The target is a PemK/MazF family toxin from a type II toxin-antitoxin system in the Terrabacteria group of bacteria. The site is a patch of strands and neighbouring loops that mixes hydrophobic, polar and charged side chains, and the binder is a 118-residue nanobody. Every structure and binding effect described here is computed, and none has been measured.

Target sequence: MSQLLRGRIYRALPAGFDVDHYFVVVSNNARNRALPSVLAVRLTTRPKPVLSSIVEIPPDEVLSGRAVCDDVYELWDDEVRQDVGALSPATIRAIGEGLQAALGL

Starting nanobody: QVQLVESGGGLVQPGGSLRLSCVDSRSIDSRLIKNWYRQAPGKERELVAALFPNGSTNYADSVKGRFTISRDNAKNTVYLQMRDLKPEDTAVYYCNLFSVSDVGNAPWGQGTQVTVSS

Residues are numbered sequentially along each chain, without an antibody numbering scheme. Of the nanobody's three binding loops, CDR1 reaches the target's Tyr22 and Leu63, CDR2 lies against Glu61 to Leu63 and Gln82 to Val84, and CDR3 meets Asp20, Tyr22, Leu63 and the stretch from Leu43 to Arg46. Each variant is built on the best design so far, called the current lead, and compared with it.

Problem: What happens on changing asparagine 58 to tyrosine in CDR2?

Solution: The substitution is predicted to destabilize the complex severely. Asn58 rests against the target's Gln82 and hydrogen bonds to the backbone of Asp83, whereas the tyrosine variant has no reliable binding position. A large ring probably cannot fit so close to the target's main chain. The starting design remains the current lead.

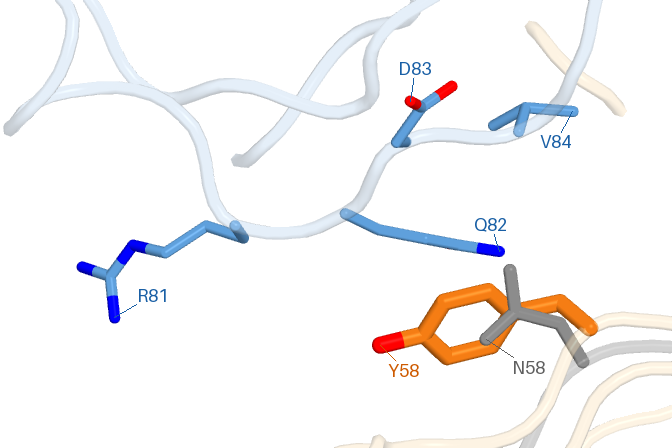
Asparagine 58 to tyrosine near the target's Gln82 and Asp83, with the old side chain in gray, the new one in orange and target residues in blue. Here and below, any dashes link polar atoms that lie close in one sampled model; the description keeps to bonds found in a majority of the models.

Problem: How does the design respond to asparagine 54 to glutamate, also in CDR2?

Solution: A large destabilization is predicted, and the variant is dropped. Asn54 lies against the target's Glu61 and Val62, but with glutamate the nanobody cannot be placed with confidence. The extra length may be hard to accommodate, and a negative charge beside Asp60 and Glu61 could add repulsion.

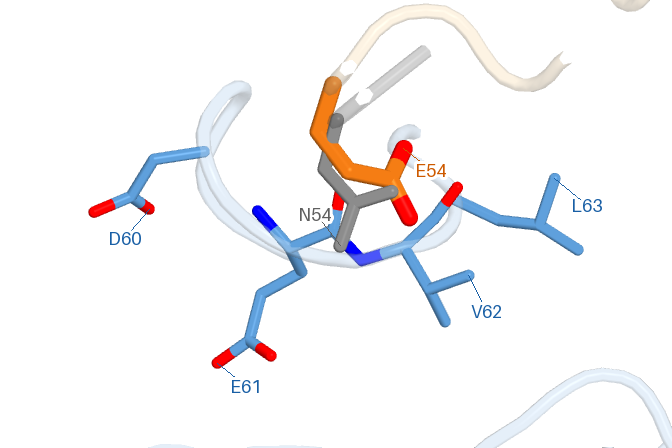
Asparagine 54 to glutamate, laid onto the earlier design's pose, with target residues Asp60 to Leu63.

Problem: What is the combined effect of proline 53 to glycine in CDR2, with serine 101 to proline and aspartate 102 to glutamine in CDR3?

Solution: Together they are predicted to destabilize the complex greatly, and none is kept. In the current lead, Pro53 touches the target's Leu63 and Asp102 forms a salt bridge with Arg46. Ser101 hydrogen bonds to Thr44 and Thr45 and, through its backbone, to Arg46.

The variant yields no dependable pose. Proline lacks both a hydroxyl and a backbone NH, glutamine has no charge, and glycine loosens a loop, so any of the three could be responsible.

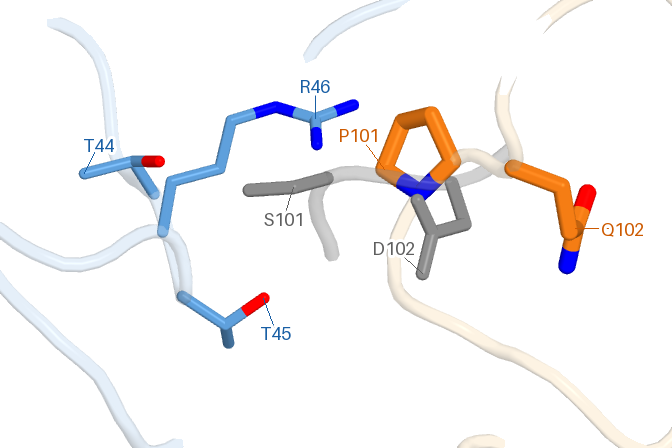
Serine 101 to proline and aspartate 102 to glutamine, laid onto the earlier design's pose, with the target's Thr44, Thr45 and Arg46.

Problem: What about asparagine 54 to phenylalanine?

Solution: This variant is predicted to destabilize the complex sharply and is set aside. Asparagine's fit against the target's Glu61 and Val62 gives way to an uncertain arrangement. Since a neutral ring fares badly just as glutamate does, charge alone is an unlikely explanation. Both are larger than asparagine, which suggests limited room or a loop shape that depends on it.

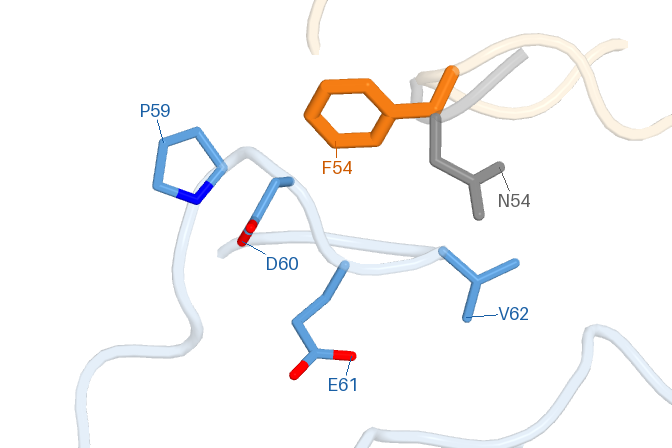
Asparagine 54 to phenylalanine beside target residues Pro59 to Val62.

Problem: Where does phenylalanine 52 to valine, in CDR2, leave the design?

Solution: The modelled complex is much less stable, so the current lead stays. Phe52 spans three hydrophobic target residues, Val62, Leu63 and Val84, and with valine no convincing binding mode emerges. Valine is hydrophobic too, but probably too short to bridge them.

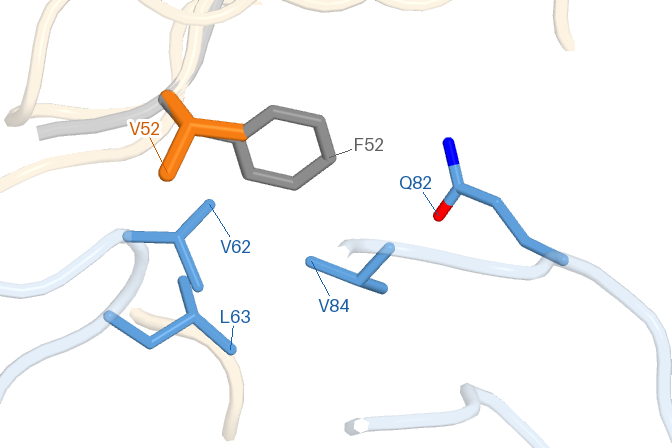
Phenylalanine 52 to valine, laid onto the earlier design's pose, with the target's Val62, Leu63, Gln82 and Val84.

Problem: How do phenylalanine 52 to asparagine and proline 53 to valine in CDR2 fare alongside phenylalanine 98 to leucine in CDR3?

Solution: The trio is predicted to destabilize the complex heavily and is discarded. It alters the residues that cover the target's hydrophobic patch around Leu63, as well as the ring at 98 that leans on Tyr22. Where this nanobody would sit is unclear. Losing Phe52 could be enough, given the valine result, but the three effects cannot be separated.

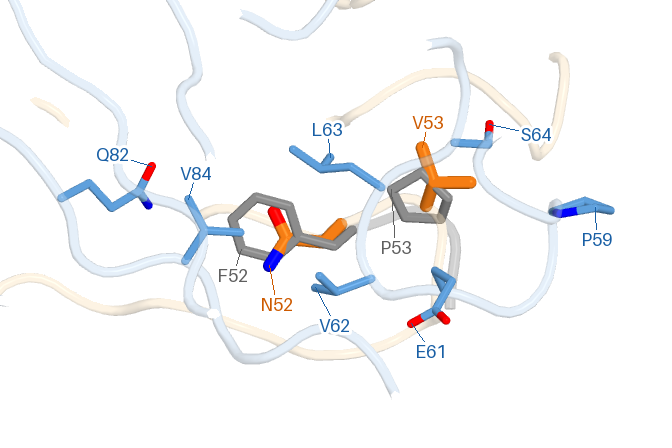
Phenylalanine 52 to asparagine and proline 53 to valine, laid onto the earlier design's pose, near the target's Val62, Leu63 and Val84.

Problem: What follows from phenylalanine 52 to tyrosine?

Solution: Strong destabilization is the prediction, and phenylalanine stays. The ring's contacts with the target's Val62, Leu63 and Val84 cannot be traced in the variant, whose placement is too uncertain. Tyrosine adds only a hydroxyl, but that group may be crowded or buried without a partner. The position seems to need both the right size and a nonpolar surface.

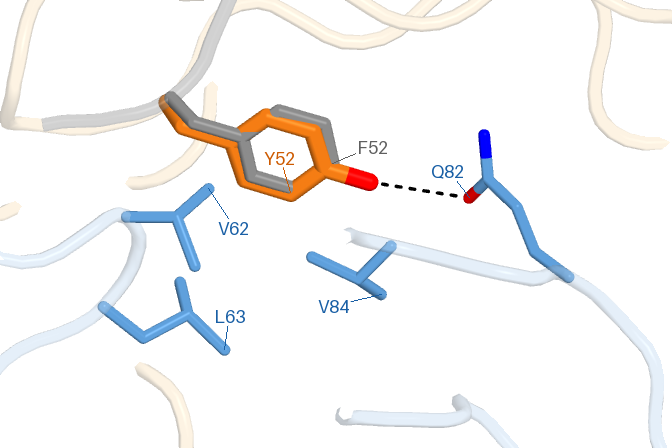
Phenylalanine 52 to tyrosine among the target's Val62, Leu63, Gln82 and Val84.

Problem: In CDR1, what does isoleucine 33 to alanine do?

Solution: It is predicted to destabilize the complex by a wide margin and is not adopted. Ile33 nestles against the target's Tyr22 and Leu63, while the alanine variant finds no well-defined position. A lone methyl group presumably cannot supply the shape that isoleucine presents there.

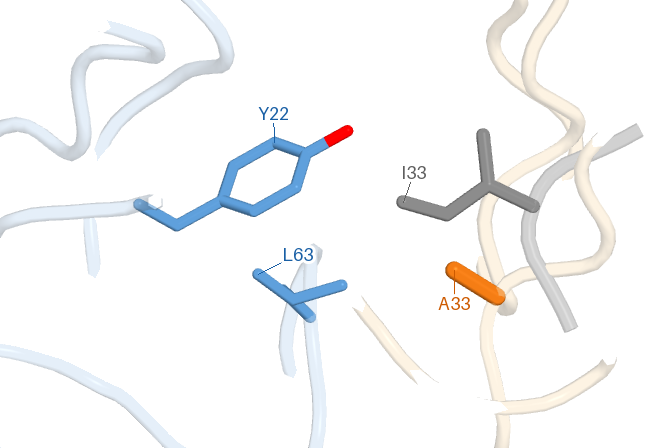
Isoleucine 33 to alanine beside the target's Tyr22 and Leu63.

Problem: What is the effect of serine 99 to threonine in CDR3?

Solution: This substitution is predicted to stabilize the complex, and the variant becomes the current lead. Ser99 only grazes the target's Thr45, whereas Thr99 both hydrogen bonds to it and packs against it. The nanobody's neighbouring Val100 also gains contact with Thr44. Threonine keeps the hydroxyl and adds a methyl group, which may fill a small gap while holding the hydroxyl in a useful orientation.

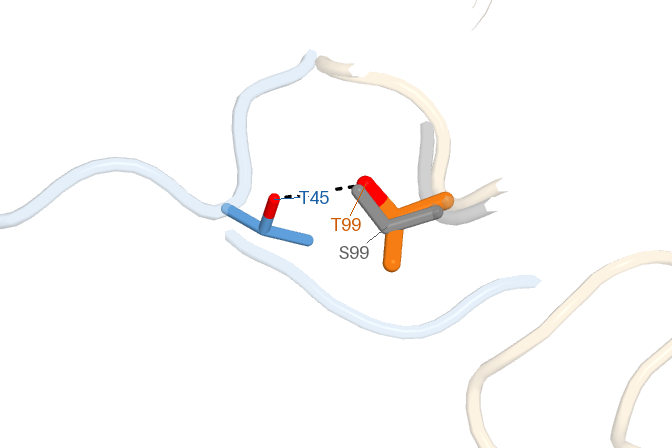
Serine 99 to threonine next to the target's Thr45.

Problem: What comes of arginine 31 to serine in CDR1, proline 53 to lysine in CDR2 and phenylalanine 98 to glutamate in CDR3?

Solution: The combination is predicted to stabilize the complex, and all three substitutions join Thr99 in the current lead. Where Pro53 touches only the target's Leu63, Lys53 lies along both Leu63 and Pro59. It hydrogen bonds to Ser64 and the backbone of Pro59, and its own backbone pairs with that of Val62. Glu98 trades phenylalanine's contact with Tyr22 for a salt bridge to the target's Arg11. Position 31 merely brushes Ser64 before and after.

Elsewhere, the nanobody's Leu47 reaches Arg11 and its Asn58 gains a hydrogen bond to Gln82, while Ile33 and Phe52 lose contact with Leu63. The new polar pairings plausibly outweigh the lost packing, though no single substitution can be credited.

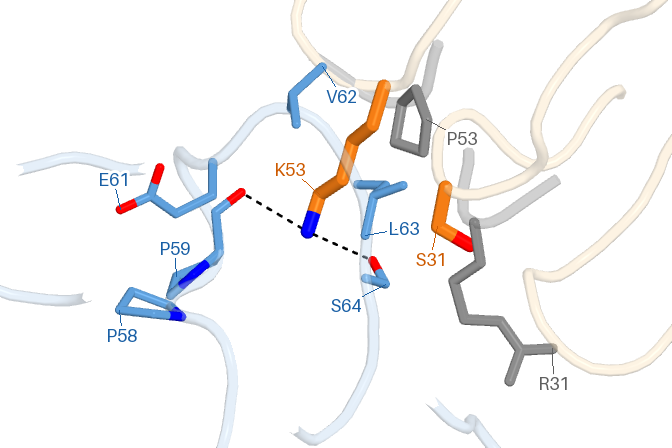
Proline 53 to lysine and arginine 31 to serine, with the target's Pro59, Val62, Leu63 and Ser64 among the residues drawn.

Problem: How does isoleucine 33 to leucine compare?

Solution: The prediction is a far less stable complex, so isoleucine is retained. Leu33 still touches the target's Tyr22, but the nanobody's Lys53 loses its packing against Pro59 and Leu63, and Val100 slips away from Thr44. Leucine has the same size with a different branch point. Taken with the alanine result, this suggests that isoleucine's particular shape helps position the neighbouring loops.

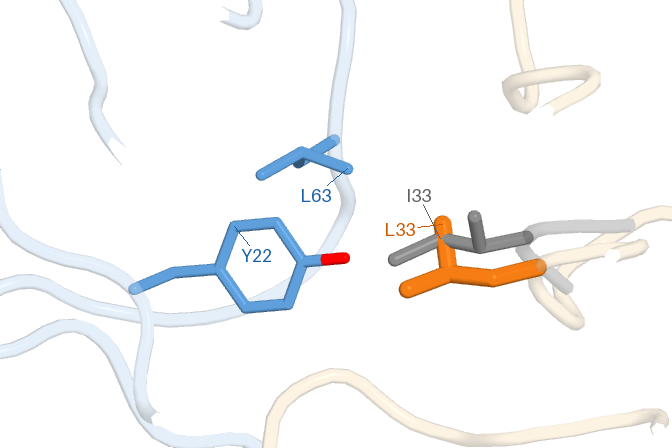
Isoleucine 33 to leucine near the target's Tyr22 and Leu63.

Problem: What does phenylalanine 52 to alanine do in this background?

Solution: It is predicted to destabilize the complex drastically, and the current lead stands. Phe52 now covers the target's Val62 and Val84, and without its ring the docking is unresolved. Even with Lys53 bonding to the adjacent target loop, this hydrophobic contact appears hard to spare.

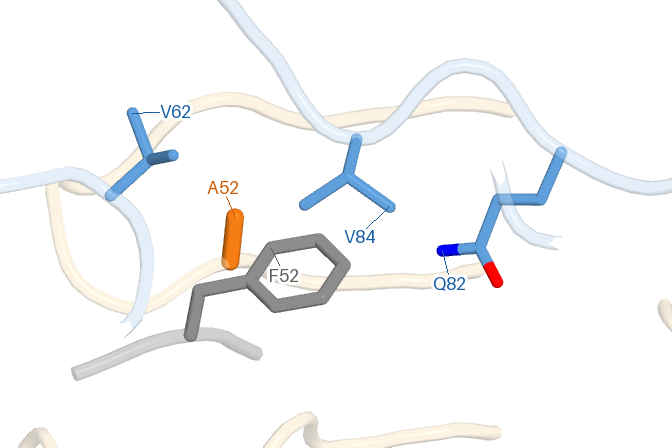
Phenylalanine 52 to alanine with the target's Val62, Gln82 and Val84.

Problem: What results from valine 100 to isoleucine in CDR3?

Solution: The variant is predicted to destabilize the complex and is not carried forward. Ile100 keeps valine's contacts with the target's Tyr22, Leu43, Thr44 and Leu63 and adds Thr45. However, the nanobody's Val103 loses Tyr22 and its Leu47 loses Arg11. The extra carbon may overfill the pocket and nudge the binder away, so a local gain carries a cost elsewhere.

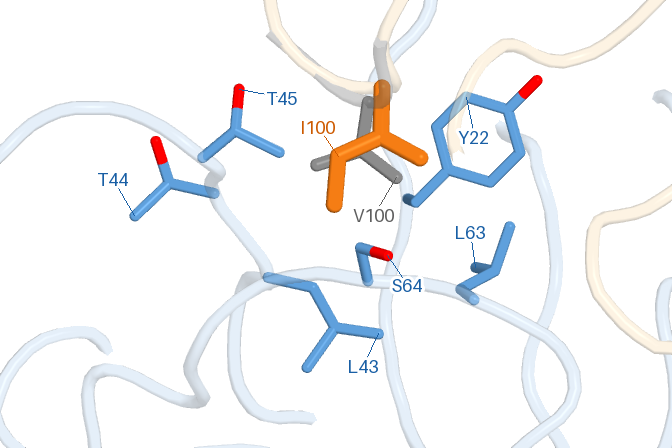
Valine 100 to isoleucine among the target's Tyr22, Leu43, Thr44, Thr45 and Leu63.

Problem: How does CDR2 respond to alanine 50 to valine, lysine 53 to serine and serine 56 to alanine?

Solution: A steep loss of stability is predicted, and all three are left behind. Ala50 and Ser56 make only glancing contact with the target's Gln82 and Val62, respectively, while Lys53 is extensively engaged with the loop from Pro59 to Ser64. No trustworthy pose is found for the variant. Serine's short reach at 53 is a natural suspect, but the other two substitutions may contribute.

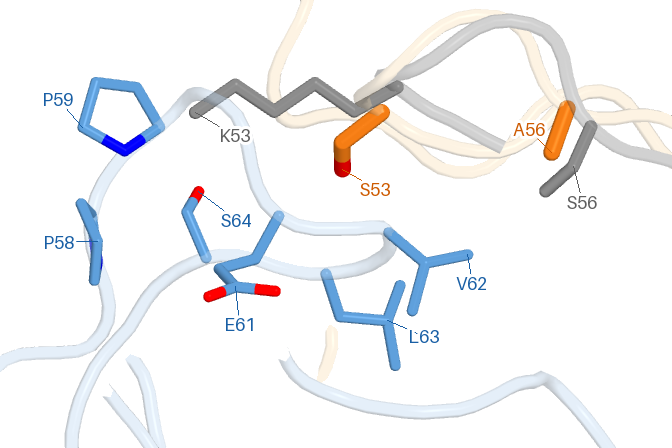
Lysine 53 to serine and serine 56 to alanine beside the target loop that includes Pro59, Val62, Leu63 and Ser64.

Problem: What happens with asparagine 58 to serine?

Solution: Serine is predicted to stabilize the complex, and it enters the current lead. It gives up asparagine's hydrogen bond to the target's Gln82 but still rests against that residue and bonds to the backbone of Asp83. The nanobody's framework residue Tyr37 gains contact with Arg11. A smaller polar side chain may let this face settle closer, which would also fit the poor result with bulky tyrosine.

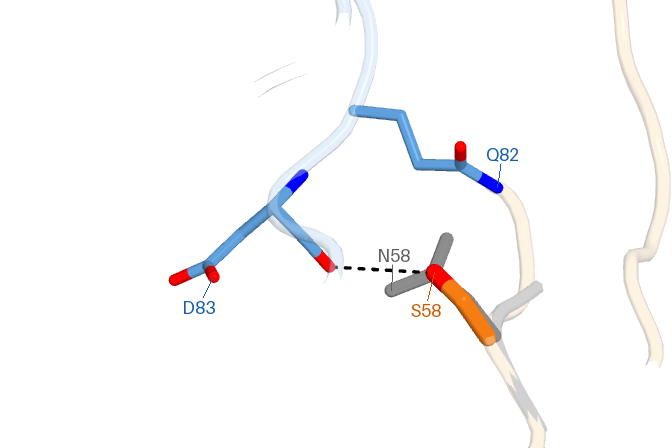
Asparagine 58 to serine beside the target's Gln82 and Asp83.

Problem: What is the outcome of valine 100 to glutamine?

Solution: Glutamine is predicted to destabilize the complex substantially, so valine stays. Gln100 keeps the target's Tyr22 and Leu63, touches Thr45 and hydrogen bonds to the backbone of Ser64, but loses Leu43 and Thr44. The nanobody's Lys53 shifts, gaining a bond to the backbone of Glu61 and packing against Ser64, while losing its packing on Pro59 and its bonds to Val62 and Ser64. Phe52 regains Leu63. As with isoleucine, a larger residue seems to disturb its surroundings, and here it also brings a polar group into a largely hydrophobic pocket.

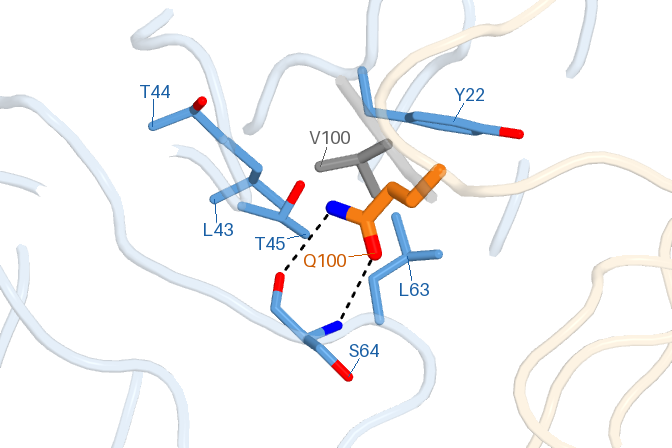
Valine 100 to glutamine among the target's Tyr22, Leu43, Thr44, Thr45, Leu63 and Ser64.

The best design overall carries arginine 31 to serine, proline 53 to lysine, asparagine 58 to serine, phenylalanine 98 to glutamate and serine 99 to threonine. It is predicted to form a far more stable complex than the starting nanobody, with a confidently modelled interface.

Final nanobody: QVQLVESGGGLVQPGGSLRLSCVDSRSIDSSLIKNWYRQAPGKERELVAALFKNGSTSYADSVKGRFTISRDNAKNTVYLQMRDLKPEDTAVYYCNLETVSDVGNAPWGQGTQVTVSS

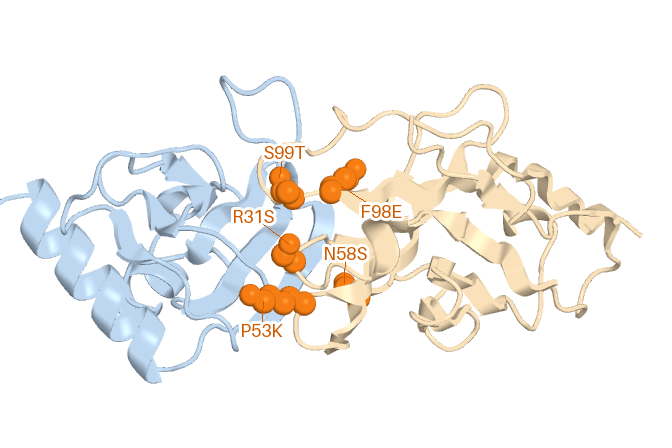
The whole final complex, with the target in pale blue, the nanobody in pale orange and the side chains that differ from the start as orange spheres.

Against this target, the predictions favor closely fitted hydrophobic side chains: Phe52 over the target's Val62 and Val84, Ile33 against Tyr22, and Val100 among Tyr22, Leu43, Thr44 and Leu63. Around them, they favor small hydroxyl-bearing residues, with Ser58 at the backbone of Asp83, Thr99 at Thr45, and Ser101 along Thr44 to Arg46. The preferred design also has a long, positively charged Lys53 along the Pro59 to Ser64 loop and an acidic Glu98 at Arg11, a target residue that the framework's Tyr37 and Leu47 also meet. The support for Lys53, Glu98 and Ser101 comes only from their contacts and from combined substitutions.

The predictions argue against bulk at 54 and 58, anything larger than valine at 100, and replacing Phe52 or Ile33, even with a close chemical relative.